The starting design is a nanobody that lies against strands and loops of its target, an outer membrane beta-barrel protein from Niabella.

Target sequence: MKTKLLTVALLTCTYFYSNAQVEKGSTLLGGQLGFTTQGDTSSKNNTNGQINIRAGKAYKDNMVFGISLGYAGAKNEMNPDVNDQKNTSYTAGIFNRCYKELGHDFYFFGEAGLGYSYGKTTWTDNLPSSQKKRSLTSSSVGLGVTPGIAYRVLDHLHMELLIPSLLAVNYSSNKLKSEGTESYKNHTFSFNTAFNRNPLESLGVGFSLIF

Starting nanobody: DVQLVESGGGLVQAGGSLRVSCAASGRTFSDYLMGWFRQAPGKEREFVAAISSNGINTYYADSVKGRFTISRDSAKNTVYLQMNSLKPEDTAVYYCAAGGPGYEPFYGVPDLYYYWGQGTQVTVSS

Predicted structure:
């Protein structure tokens, strides 16, 4: 099953290949940032941020394979049932990215990634019945797809706009600790998509040095 | 304040179908994991089904897989449990519950749900 999913991701990238702009043998060094904040008429906000760096090699024209590292953090202040809700996550993985020229130095790209993530969410209940501190840790293996658009601003520099993990599946090992009670552990399978939310809230900005 | 109200319970013959609903009021539950639990007389409350806040991920107890379907309608702030091929052992009070942040991996643990409805009786006759 996992082998078939990786094969499908690789074939998908190949299927979109049409015009060479990233030559075989090129080195890609890149990064991306994403940041969102939401609020209402109160002073409460949800804030999300992420950074990803990557390095890779073009093994065919317009097809790059490499490694990536990521960090994400979030704070949620808009849920009245909790205080101090925070999330932190770290990701390391491999990726395959393919490019298609759109004209006028614009490129569409699709990126498939397979990675390991470690995440931790902490909060304190804010209920009449509970003020417990709680911690969820998760270790997961995931497969995700990231579409984007690149613009070549300089000979070796692309600026990028992308939707990180527009579609993703994960298998996770989870541990929940609650103040004064036993730990809970389990394994879960999940599917996530940015289509269920405003896609503009999921936008990331990045760059790639290709030389 | 937040209230969860179940409805749609009743008496049905074995092999029949029934749909129970859970209406939430006091706030929008778009950010909550929603679950259904049941409790038969003399037994502990047991997990039946859960649905993620975005509606994509659904979870079922083994005893109900393939027979029950959970769904949600965010516009109506309502969660549904469609129960098909009902058996006498499905007889119970069915409770709707809303879970706190980060609890989706632990959807079957009742202690982790913040809000509960009053329950609706489902009786399956043989």
């Amino acid at each position: 099953m996992k082998t078939k999913l990786l094969t499908v991701a690789l074939l998908t990238c190949t299927y979109f290949y049409s015009n060479a702009q990233v030559e075989k043998g090129s080195t890609l060094l890149g990064g991306q940032l994403g940041f969102t904040t939401q609020g209402d008429t109160s002073s409460k906000n949800n804030t999300n941020g992420q950074i990803n760096i990557r390095a890779g090699k073009a093994y065919k024209d317009n097809m790059v394979f490499g490694i990536s590292l990521g960090y994400a953090g979030a704070k949620n202040e808009m849920n009245p049932d909790v205080n101090d809700q925070k999330n932190t996550s770290y990701t390391a993985g491999i990726f395959n990215r393919c490019y298609k020229e759109l004209g006028h130095d614009f490129y569409f790209f699709g990126e498939a990634g397979l990675g390991y993530s470690y995440g931790k969410t902490t909060w304190t209940d804010n209920l009449p019945s509970s003020q417990k501190k709680r911690s969820l840790t998760s270790s997961s293996v995931g497969l995700g797809v990231t579409p984007g658009i690149a613009y070549r601003v300089l000979d070796h520099l692309h600026m990028e706009l992308l939707i990180p993990s527009l579609l993703a599946v994960n298998y996770s090992s989870n541990k929940l600790k609650s103040e004064g009670t036993e730990s809970y552990k389990n394994h879960t399978f999940s599917f996530n998509t940015a289509f269920n939310r405003n896609p503009l809230e999921s936008l990331g900005v990045g760059f790639s040095l290709i030389f | 304040d937040v209230q969860l109200v179940e409805s749609g319970g009743g008496l049905v013959q074995a092999g029949g179908s029934l749909r129970v609903s859970c209406a939430a009021s006091g706030r929008t539950f778009s950010d909550y994991l929603m679950g259904w639990f049941r409790q038969a007389p003399g037994k502990e409350r047991e997990f039946v089904a859960a649905i993620s806040s975005n509606g994509i991920n659904t979870y079922y107890a083994d005893s109900v897989k393939g027979r029950f379907t959970i769904s949600r309608d965010s516009a109506k702030n309502t969660v549904y449990l469609q129960m098909n091929s009902l058996k006498p052992e499905d007889t119970a009070v069915y409770y709707c519950a809303a879970g706190g942040p980060g609890y989706e991996p632990f959807y079957g643990v009742p202690d982790l749900y913040y809000y509960w409805g009053q329950g609706t009786q489902v009786t399956v006759s043989s």

Numbering is sequential along each chain. The binder's CDR1 meets target Pro80 and Asp81, and CDR2 reaches target Phe191 and Asn196. CDR3 supplies most of the interface, covering a patch that includes target Trp123, Leu136, Leu176 and Tyr184. All structures and binding effects here are computed, not measured, and may be mistaken.

## Trial 1

What happens with R27S+Y114F, which removes a charge from CDR1 and a hydroxyl from CDR3?

Prediction: The design ranks lower, so the start remains the running best. Binder Arg27 loses the charge it pairs with target Asp81, and binder Tyr114 loses the hydroxyl suited to hydrogen bonding with target Trp123 and Asp125. The variant cannot be placed reliably, and neither mutation can be blamed alone.

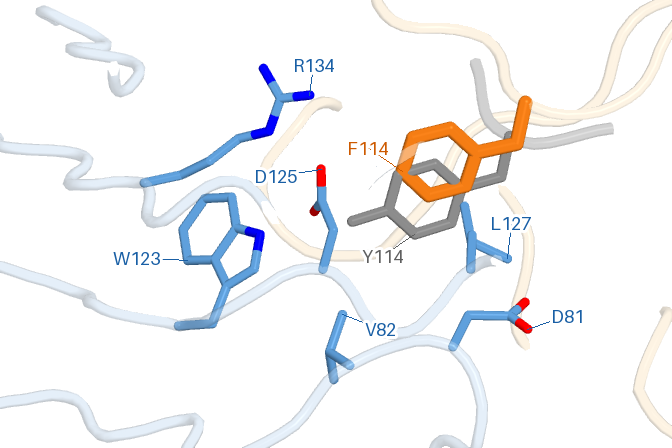
Y114F near target Asp81, Trp123 and Asp125, with the old side chain gray, the new one orange and target residues blue. Dashes in these pictures mark polar contacts in a single prediction; only those that persist from model to model count as bonds in the text.

## Trial 2

How does V109N, a polar replacement in CDR3, fare?

Prediction: It is predicted to be tolerated, and the running best stays. Binder Val109 rests against target Tyr184, while asparagine only grazes it, suggesting that this contact contributes little here.

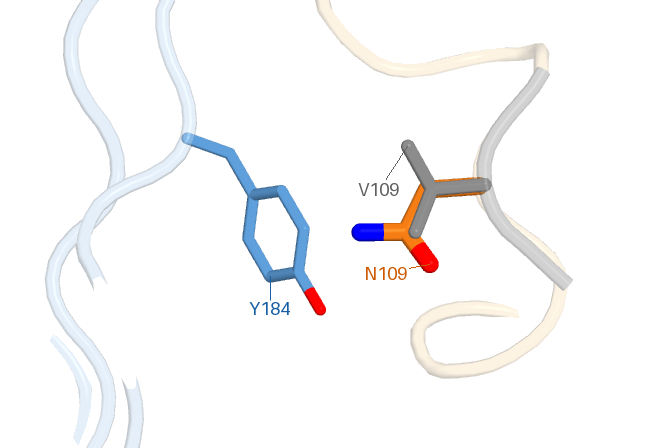
V109N beside target Tyr184.

## Trial 3

G102L+F106D adds bulk at one CDR3 position and an acid at another. What follows?

Prediction: Computed binding goes down, and both mutations are dropped. Binder Gly102 just brushes target Trp123 and Leu136, while binder Phe106 nestles among target Leu136, Leu176, Tyr184 and their neighbors. Burying a charge there is plausibly costly, but the new arrangement is uncertain and the added leucine may also contribute.

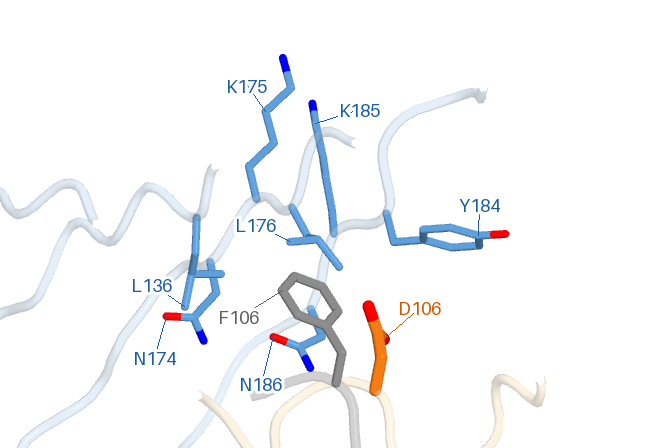
F106D with target Leu136, Leu176 and Tyr184.

## Trial 4

What does V109I do by adding a carbon to this CDR3 side chain?

Prediction: The ranking is about the same, and valine stays. Isoleucine leans on target Tyr184 just as valine does, and the extra carbon finds no new partner.

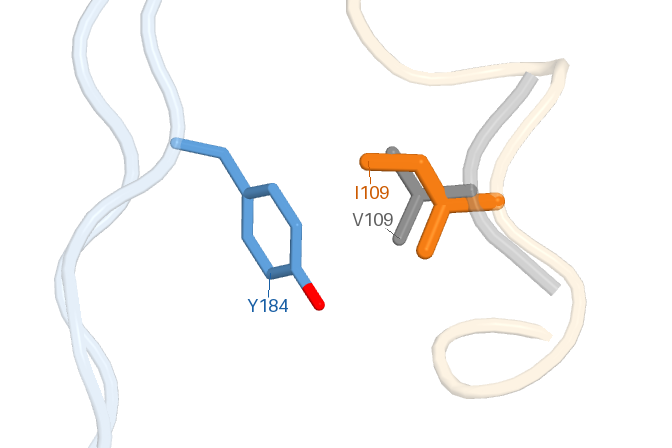
V109I beside target Tyr184.

## Trial 5

R27K exchanges one positive CDR1 residue for another. How does it compare?

Prediction: Computed binding holds roughly steady, and arginine stays. Binder Arg27 touches target Pro80 and forms a salt bridge with target Asp81, whereas lysine has no lasting partner. That bridge therefore appears dispensable.

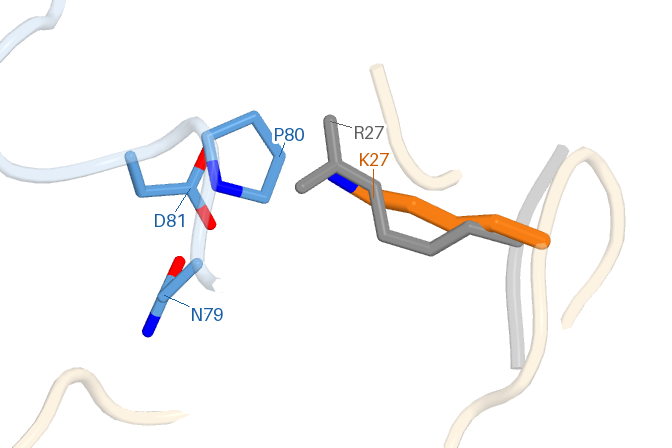
R27K near target Asn79, Pro80 and Asp81.

## Trial 6

What comes of G102A+L112R, which gives CDR3 a methyl group and a positive charge?

Prediction: The pair is expected to reduce affinity and is set aside. Binder Leu112 makes a hydrophobic contact with target Leu176, and arginine may be a poor substitute so near the positive target Arg134. With two mutations and no dependable model of the complex, this explanation is tentative.

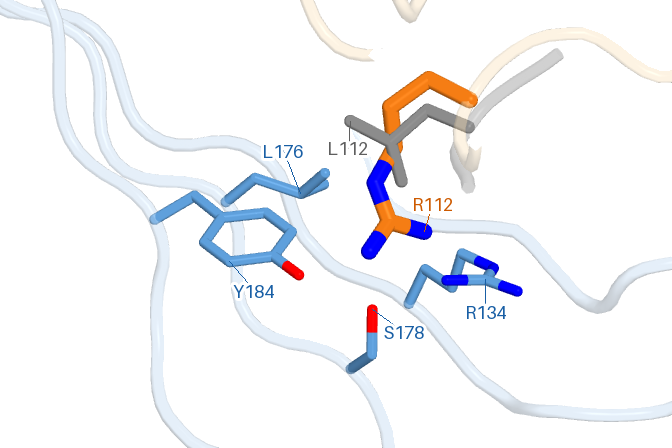
L112R with target Arg134, Leu176 and Tyr184.

## Trial 7

F106L replaces an aromatic ring in CDR3 with a smaller, branched side chain. What is the effect?

Prediction: The design ranks higher and becomes the running best. Leucine keeps the contacts with target Leu136, Leu176 and Tyr184, adds Trp123, and gives up Asn174, Lys175, Lys185 and Asn186. Elsewhere, binder Asp111 gains salt bridges to target Lys132 and Arg134, and binder Tyr107 meets target Thr188, although binder Tyr32 loses its hydrogen bond to target Asp81. The smaller side chain may let the whole loop settle more favorably.

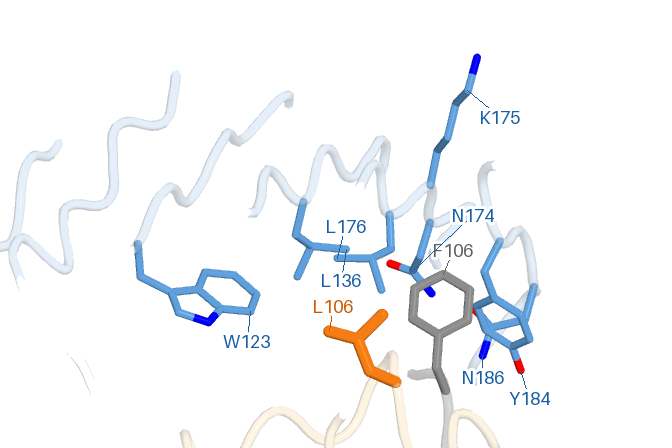
F106L among target Trp123, Leu136, Leu176 and Tyr184.

## Trial 8

How does N57S+L112F fare, shortening a CDR2 side chain and enlarging one in CDR3?

Prediction: Computed binding goes down sharply, and neither mutation is kept. Binder Asn57 touches target Ser190 and hydrogen bonds to the backbone of target Phe191, while serine holds neither. Binder Leu112 fits against target Trp123, Arg134 and Leu176, but phenylalanine merely skims Arg134. Binder Ile56 also leaves target Phe191. Despite some gains elsewhere, both loops seem disturbed, and the two effects cannot be separated.

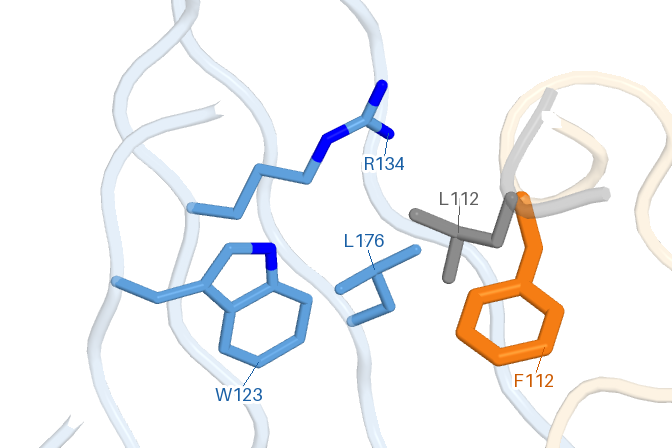
L112F with target Trp123, Arg134 and Leu176.

## Trial 9

Y114N trades a CDR3 ring for a short amide. What results?

Prediction: The mutation is predicted to be damaging, so tyrosine stays. Asparagine still touches target Asp81 and Leu127 and adds a hydrogen bond to Asp81, but loses target Asp125. Binder Tyr115 also loses its hydrogen bond to target Asp81. Tyrosine's reach probably helps it span these target loops.

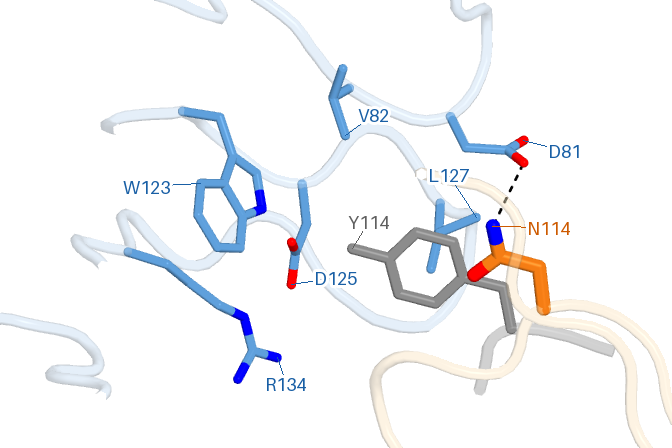
Y114N near target Asp81, Asp125 and Leu127.

## Trial 10

What happens when Y103M+L106V swaps a CDR3 ring for a flexible chain and shortens a nearby leucine?

Prediction: Together they are expected to enhance affinity, and both enter the running best. Binder Tyr103 lies against target Trp123, whereas methionine makes no consistent contact. Binder Val106 keeps target Leu176 and Tyr184 but lets go of Trp123 and Leu136, and binder Tyr114 picks up target Val82. These contacts do not readily explain the gain, and neither mutation can take sole credit.

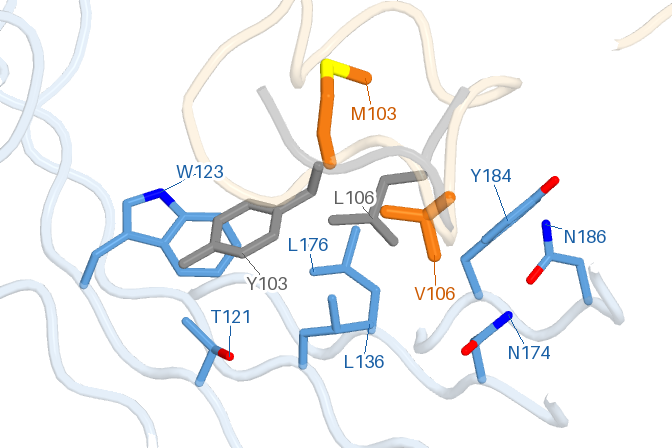
Y103M+L106V with target Trp123, Leu136, Leu176 and Tyr184.

## Trial 11

V106Y puts a hydroxyl-bearing ring into CDR3. How does the design respond?

Prediction: It ranks far lower, and valine is retained. Tyrosine keeps valine's partners, touches more of the surrounding strands and hydrogen bonds to the backbone of target Asn174, Lys175, Leu176 and Tyr184. However, binder Ile56 and Asn57 lose their hold on target Phe191, and Asn57 also leaves target Ser190. The bulky ring may shift the nanobody, gaining local contacts at the expense of CDR2.

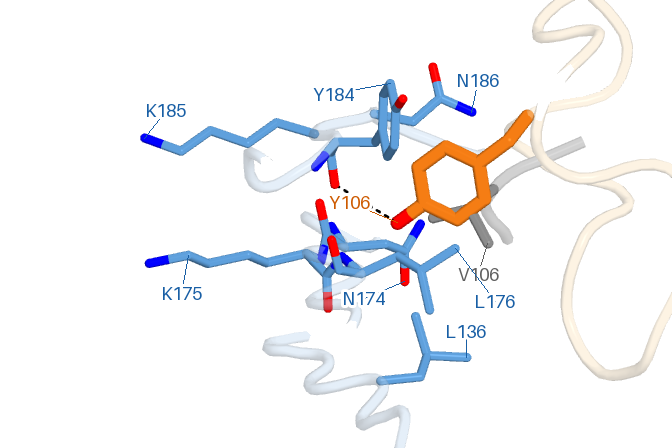
V106Y among target Asn174, Lys175, Leu176 and Tyr184.

## Trial 12

What does E104D, a shorter acid in CDR3, change?

Prediction: Expected affinity is about the same, and glutamate stays. Binder Glu104 hardly reaches target Thr188 and aspartate has no stable contact, so little seems at stake.

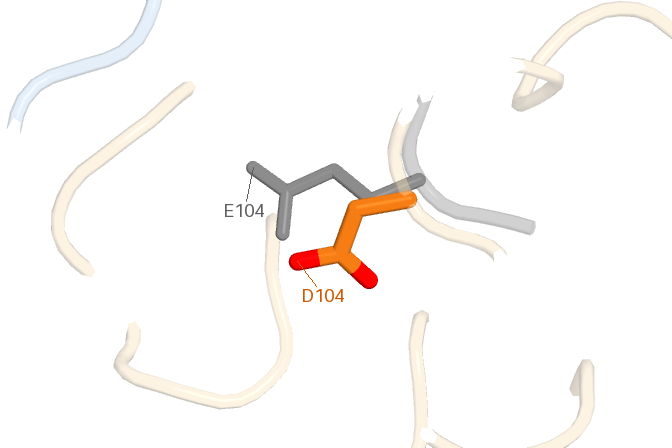
E104D, with no target residue close enough to be drawn.

## Trial 13

G108I+V109W adds hydrophobic bulk at adjacent CDR3 positions. Where does it rank?

Prediction: It ranks lower and is not carried forward. Binder Ile108 presses on target Tyr184, which glycine only brushes, and binder Trp109 meets target Leu176 and Tyr184 as valine does. The contacts leave the decline unexplained, though crowding or lost glycine flexibility is possible.

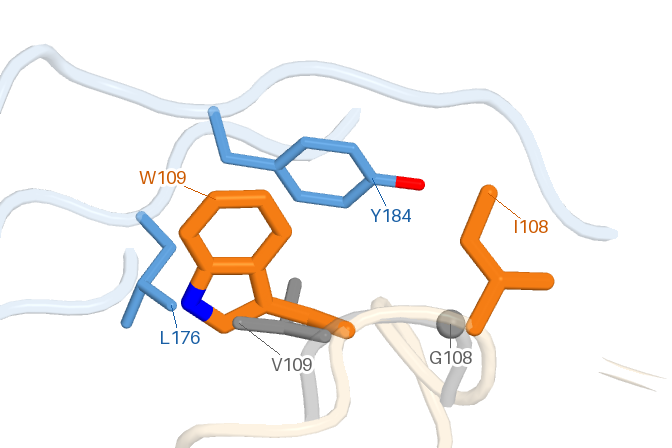
G108I+V109W beside target Leu176 and Tyr184.

## Trial 14

How does G102N fare, giving a CDR3 glycine an amide side chain?

Prediction: The mutation is predicted to be advantageous and joins the running best. Glycine scarcely touches target Leu136, while asparagine hydrogen bonds to target Gln85 and rests on target Thr121 and Trp123. Binder Pro101 gains target Asn79, though binder Tyr114 loses target Val82. The amide appears to fill unused space and find a polar partner, which leucine and alanine side chains cannot do.

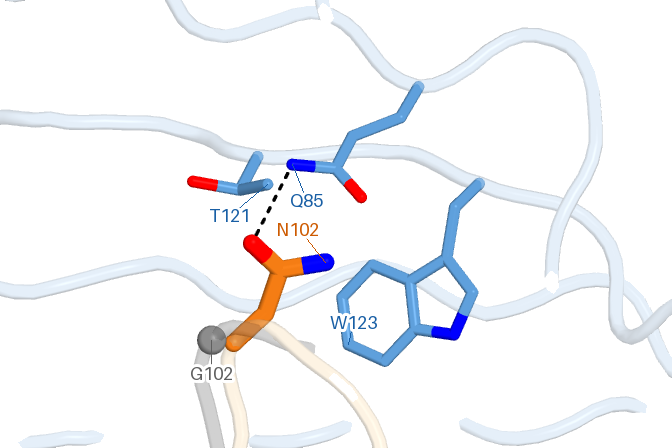
G102N with target Gln85, Thr121 and Trp123.

## Trial 15

What does L112R do on its own in CDR3?

Prediction: Computed binding goes down steeply, so leucine stays. Arginine keeps target Arg134 and Leu176 and adds Trp123, but brings its positive charge close to that of Arg134. Binder Val106 and Val109 also lose target Leu136 and Leu176, respectively. Charge repulsion is a likely cause, consistent with trial 6.

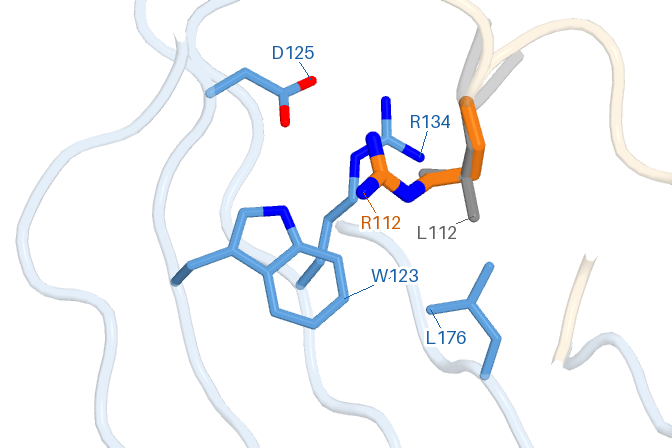
L112R near target Trp123, Arg134 and Leu176.

## The overall best

The design from trial 14 ranks far higher than the start and has a confidently predicted interface. It carries G102N+Y103M+F106V.

Final nanobody: DVQLVESGGGLVQAGGSLRVSCAASGRTFSDYLMGWFRQAPGKEREFVAAISSNGINTYYADSVKGRFTISRDSAKNTVYLQMNSLKPEDTAVYYCAAGGPNMEPVYGVPDLYYYWGQGTQVTVSS

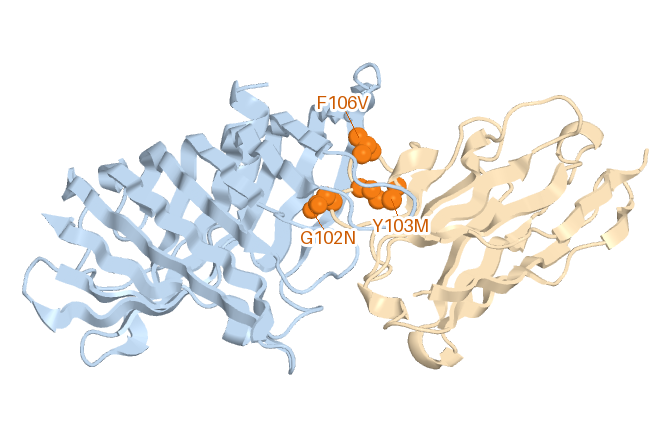
The final complex, with the target pale blue, the binder pale orange and side chains that differ from the start as orange spheres.

The predictions favor a compact aliphatic residue at binder position 106, against target Leu136, Leu176 and Tyr184, and an amide at binder position 102 that reaches target Gln85. Around target Arg134, they favor binder Leu112 for packing and binder Asp111 for its opposite charge. Binder Tyr114 spans target Asp81 and Asp125, while binder Ile56 and Asn57 appear to anchor CDR2 at target Phe191. Binder positions 27, 104 and 109 tolerate modest changes.

The modelled results argue against a positive charge at binder position 112, an aromatic ring at 106, a short side chain at 114 and combined bulk at 108 and 109. Above all, they favor keeping CDR2 and CDR3 seated together over adding contacts at any one residue.